Client: The target is gluconate 5-dehydrogenase. What is its site like?

Consultant: It consists of two helical stretches and a loop, with hydrophobic side chains bordered by positive charges.

Client: Here is the target sequence: MAALFDVSGRVVCVTGASSGLGRQAATMLAQAGAKVIGVARRAEELEAWNNSTEGQTAYVTADLADRAALKKVAVQVSMPFGTVDVLINAAGINTRQHADEVTDTGWDVTLNLNLAAPFFLAQALVPAMKRKGWGRIINFASLQSQRAFPNGISYGASKGGVEQMTRAMAEAWSGYGITANAVAPGFFRTELTGPVFADPELAQRNADQTCIGRNGEPVDLDGPLMFFCAPASDYVTGQTLFVDGGFTAK

And the starting minibinder: SREEAMQEMREFYKRTKGLSAEEFEKAFEEFKKEFLAELNKDPDDEDTGWILDLLPDFPAEDFRELFEN

Consultant: All the structures and binding outcomes here are computed, not measured.

Client: What do Asp57Gly and Glu65Leu do to the binder?

Consultant: Together they are predicted to impair binding, so the start remains the incumbent. Glu65, in helix 4, forms a salt bridge with target Lys72, which leucine cannot replace, while loop residue Asp57 grazes target Lys71. The variant has no reliable pose, and either mutation could be responsible.

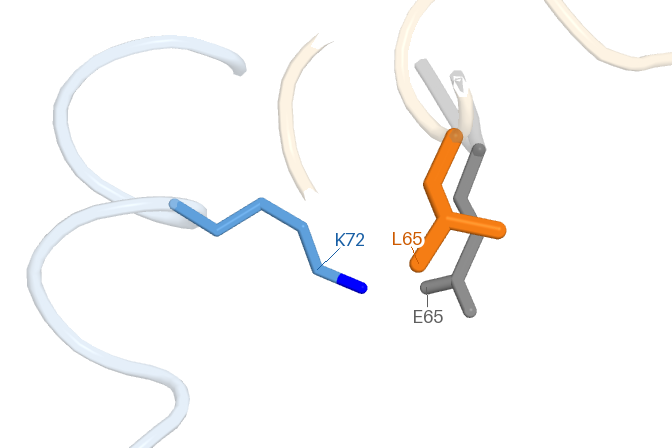
Glu65Leu beside target Lys72, with the old side chain gray, the new one orange and target residues blue. Each close-up shows one of several predicted models, with close polar atoms joined by dashes; a bond that most other predictions lack is treated as absent in the text.

Client: And Pro43Gly, Glu46Asp and Glu65Asp?

Consultant: This variant is expected to be a weaker binder and is dropped. In the incumbent, Pro43 brushes target Arg131, and Glu46 and Glu65 pair with target Lys132 and Lys72. Shorter acids may reach less well, and glycine may loosen the loop, but the variant's placement is too uncertain to tell.

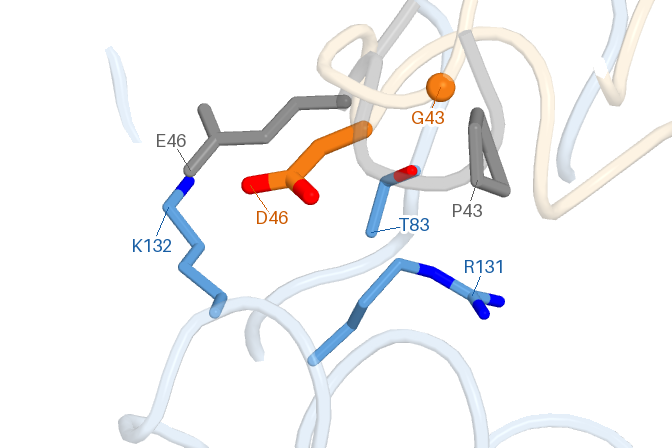
Glu46Asp and Pro43Gly, laid onto the earlier design's pose, with target Thr83, Arg131 and Lys132.

Client: What about Phe58Leu?

Consultant: It is expected to enhance affinity and is kept. Both side chains rest against target Lys72 and Val75 from the loop before helix 4. Leucine may fit more comfortably than a ring, though the unchanged partners don't establish that.

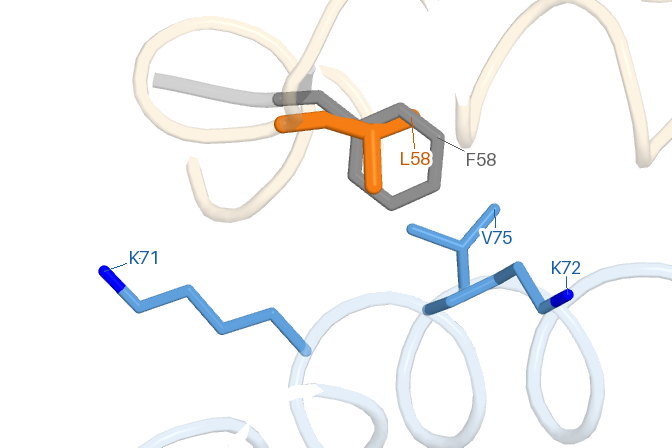
Phe58Leu with target Lys71, Lys72 and Val75.

Client: How does Glu46Leu fare?

Consultant: It is predicted to improve binding and joins the incumbent. This loop residue keeps its backbone hydrogen bond to target Thr83 and its packing against Lys132, and now also lies against target Arg131. Leucine probably suits the hydrocarbon stems of those basic residues. Elsewhere, binder Leu66 reaches target Lys72, while binder Gly49 loses its hydrogen bond to Arg131.

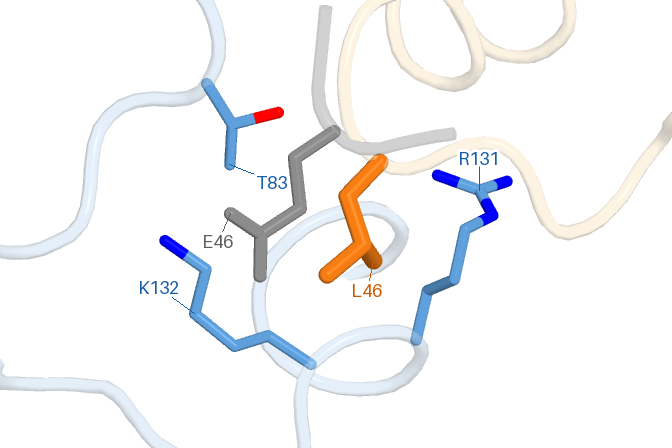
Glu46Leu with target Thr83, Arg131 and Lys132.

Client: And Leu66Phe?

Consultant: By the model, that variant is far less likely to bind, so leucine stays. The ring, on helix 4, meets the same target residues: Lys72, Val75, Gln76 and Met79. However, binder Asp57 and Leu58 lose their packing against target Lys71 and Lys72, respectively. The bulk may displace its neighbours, outweighing a salt bridge gained between binder Asp62 and Lys72.

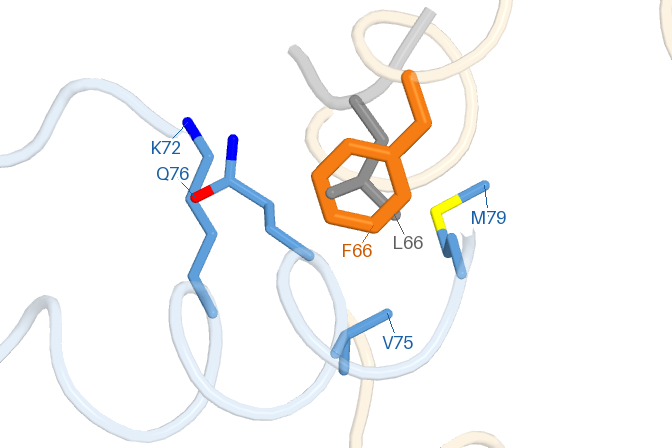
Leu66Phe with target Lys72, Val75, Gln76 and Met79.

Client: What happens with Pro43Ser and Asp45Tyr?

Consultant: They are expected to reduce affinity, and neither is kept. Tyrosine leans on target Arg131, which Asp45 only skims, but position 43 in the same loop loses its backbone hydrogen bond to that arginine. Proline may hold the loop in shape, although the two effects can't be separated.

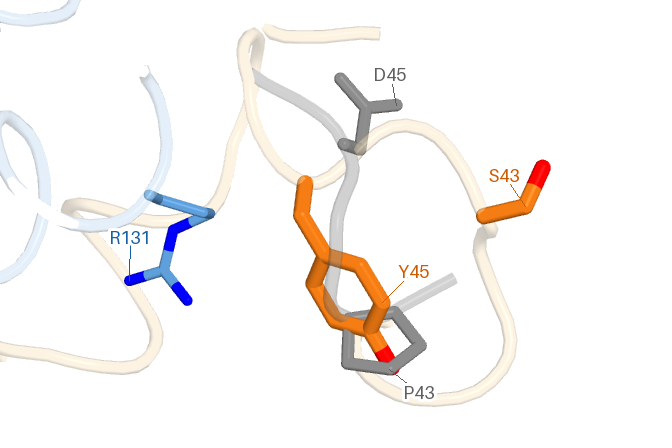
Asp45Tyr and Pro43Ser with target Arg131.

Client: Met6Ile with Glu61Lys?

Consultant: This is expected to be a stronger binder and becomes the incumbent. Ile6, in helix 1, touches target Met79 as methionine does, while position 61, in helix 4, has no lasting contact either way. Binder Leu58 gains target Lys71, and binder Leu66 loses target Lys72 and Met79. These shifts don't clearly explain the gain.

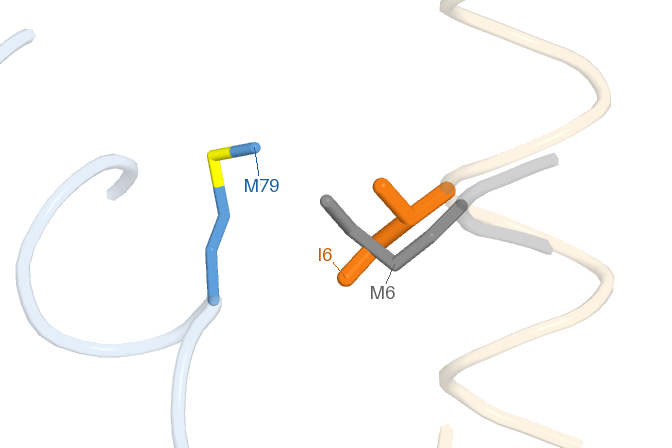
Met6Ile with target Met79.

Client: What about Glu3Lys, Phe28Tyr and Asp42Asn?

Consultant: The model makes this variant more likely to bind, and all three carry forward. They sit in helix 1, helix 2 and a loop, with no persistent target contact before or after. Binder Asp57 stops packing against target Lys71, which hardly accounts for the improvement.

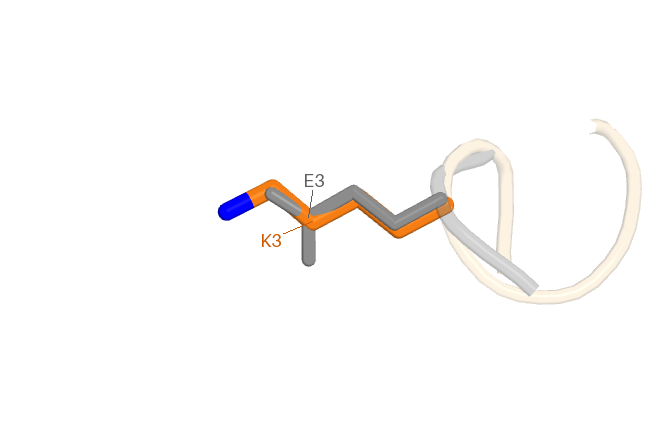
Glu3Lys, with no target residue close enough to draw.

Client: And Asp53Glu?

Consultant: Predicted binding is about the same, so aspartate stays. From helix 3, either acid sits against target Pro127 and forms a salt bridge with target Arg131. Glutamate adds packing against that arginine, but binder Asp57 loses a salt bridge to target Lys71, so gains and losses may cancel.

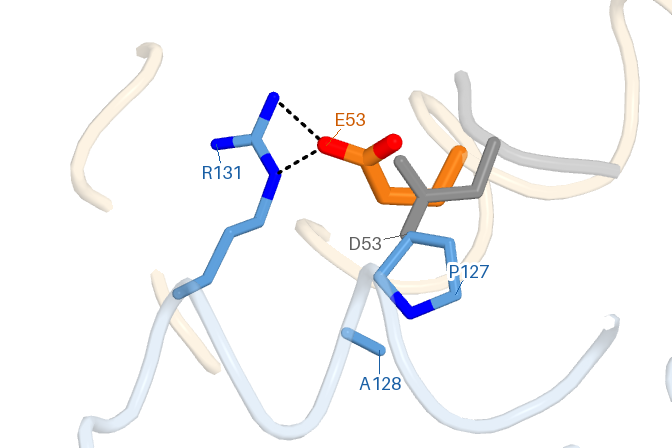
Asp53Glu with target Pro127, Ala128 and Arg131.

Client: How about Asn42Asp with Asp45Asn?

Consultant: Expected affinity hardly moves, and the incumbent stands. Loop position 42 still has no stable target partner, and position 45 only brushes target Arg131 as acid or amide.

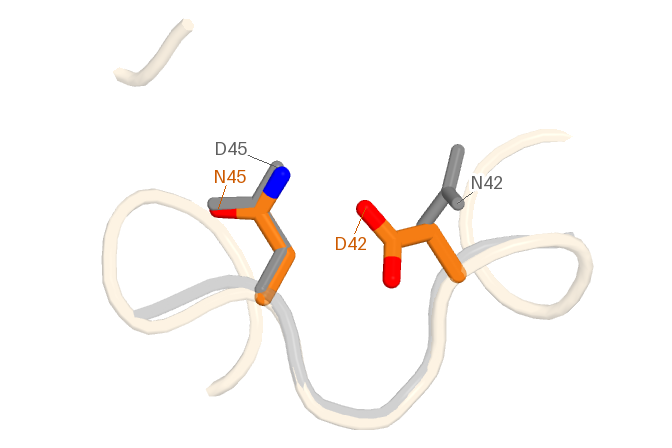
Asp45Asn and Asn42Asp, with no target residue near enough to show.

Client: Glu30Lys?

Consultant: By the model, it is about as likely to bind, and it isn't adopted. Neither residue engages the target from this spot in helix 2, which may be why reversing the charge matters little.

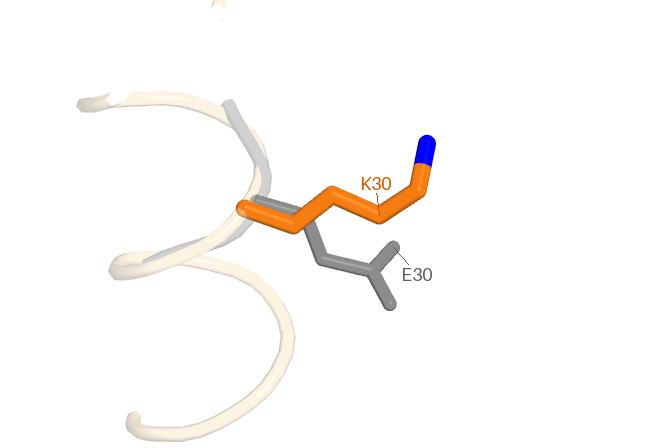
Glu30Lys, with no target residue within drawing range.

Client: What do Asp53Asn and Phe67Val do?

Consultant: They are predicted to impair binding severely and are discarded. Asn53 still meets target Pro127, but a neutral hydrogen bond replaces the salt bridge to target Arg131. In helix 4, the smaller Val67 loses phenylalanine's contact with target Met79. Either loss, or both, could matter.

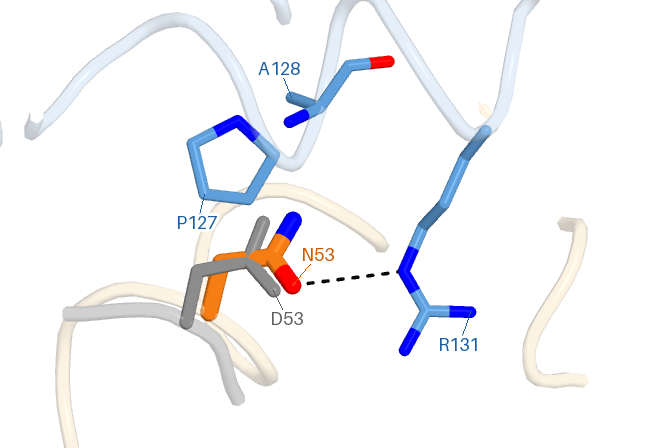
Asp53Asn with target Pro127, Ala128 and Arg131.

Client: And Asp45Asn alone?

Consultant: It is expected to leave affinity essentially unchanged, so Asp45 remains. Both residues only graze target Arg131, suggesting that this charge contributes little.

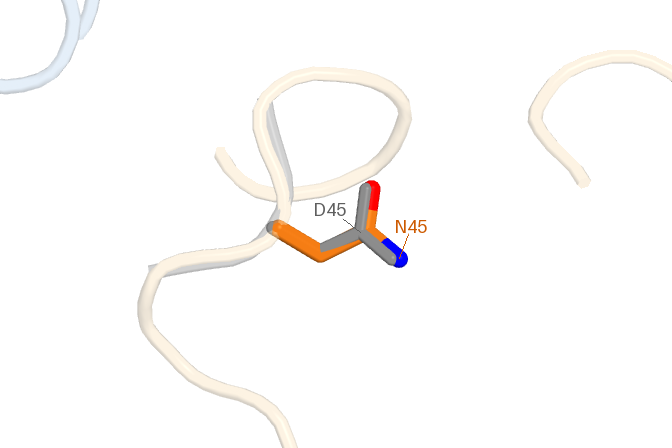
Asp45Asn, with no target residue close enough to draw.

Client: What about Leu54Phe?

Consultant: That is expected to be a much weaker binder, and the incumbent holds. Leu54, in helix 3, nestles among target Ala74, Val75 and Ala124, whereas phenylalanine retains only Val75. Binder Arg2 also loses target Pro80 and Phe81, and binder Ile6 loses target Met79. The ring is probably too large and shifts the binder.

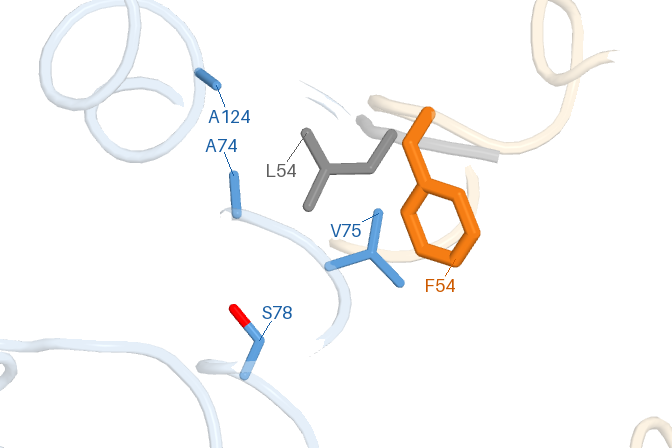
Leu54Phe with target Ala74, Val75, Ser78 and Ala124.

Client: Leu46Met, Asp53Ala and Asp57Gly together?

Consultant: The variant is less likely to bind, by the model, and is set aside. Met46 keeps target Lys132 but loses Arg131 and the backbone bond to Thr83. Ala53 touches target Pro127 and Ala128, yet cannot form the salt bridge to Arg131, and Gly57 gives up the one to target Lys71. Lost charge pairing plausibly contributes, though no mutation is isolated.

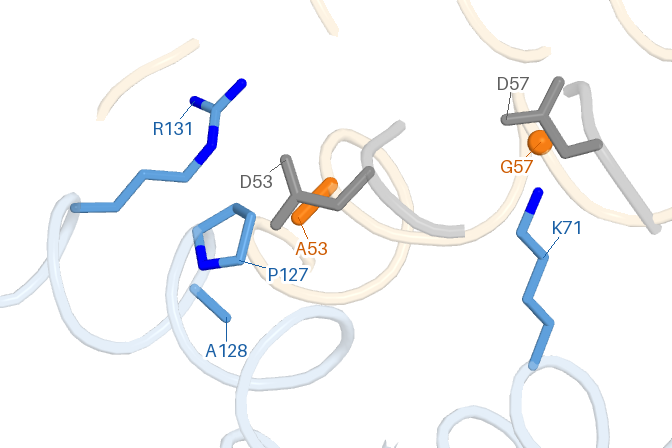
Asp53Ala and Asp57Gly with target Lys71, Pro127, Ala128 and Arg131.

Client: And Arg2Leu?

Consultant: Binding is predicted to stay much the same, so arginine is retained. From helix 1, Arg2 hydrogen-bonds to the backbone of target Met79 and Pro80 and lies against Phe81. Leucine gives up those bonds but touches target Phe81 and Gly82, while binder Leu66 regains Met79, perhaps compensating.

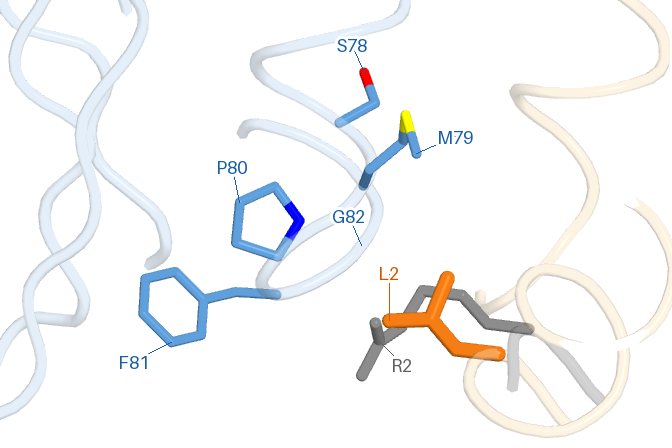
Arg2Leu with target Ser78, Met79, Pro80, Phe81 and Gly82.

Client: How does Trp50Glu fare?

Consultant: It is expected to reduce affinity sharply and is rejected. Trp50, in helix 3, covers target Val75, Ser78 and Met79, and with glutamate no dependable pose emerges. A smaller, charged side chain presumably suits this largely nonpolar patch poorly.

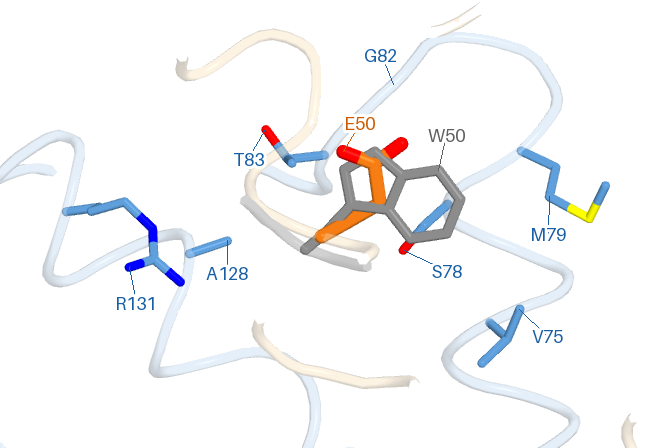
Trp50Glu with target Val75, Ser78, Met79, Gly82, Thr83, Ala128 and Arg131.

Client: Which design ranks highest overall?

Consultant: The one carrying Glu3Lys, Met6Ile, Phe28Tyr, Asp42Asn, Glu46Leu, Phe58Leu and Glu61Lys. By the model, it is far more likely to bind than the start, and its interface is confidently predicted.

Its sequence is: SRKEAIQEMREFYKRTKGLSAEEFEKAYEEFKKEFLAELNKNPDDLDTGWILDLLPDLPAKDFRELFEN

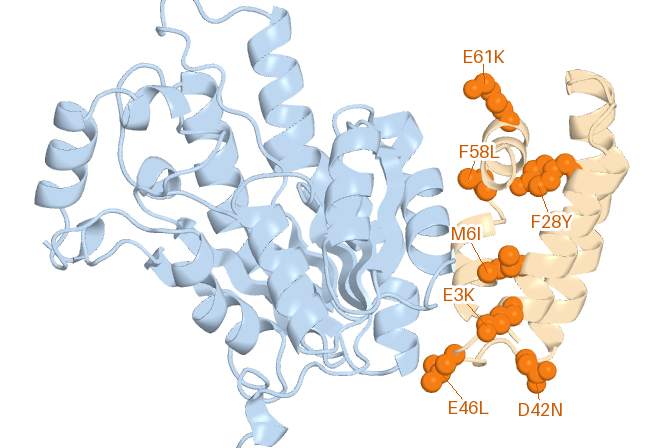
The whole final complex, with the target pale blue, the binder pale orange and side chains that differ from the start as orange spheres.

Client: So what does this target want from a binder?

Consultant: The predictions favor a hydrophobic face over target Val75 and Met79, with a broad aromatic at binder position 50, leucines at 54, 58 and 66, and Ile6 and Phe67 alongside. At binder position 46, they prefer leucine to glutamate against the stems of target Arg131 and Lys132.

Around that face, they favor keeping acids at binder positions 53, 57 and 65, opposite target Arg131, Lys71 and Lys72, and proline at 43, though that evidence comes from combined mutations. Binder positions 2, 30 and 45 tolerate the single mutations tried, and 53 accepts either acid. The predictions argue most clearly against phenylalanine at binder position 54 or 66, and against glutamate in place of Trp50.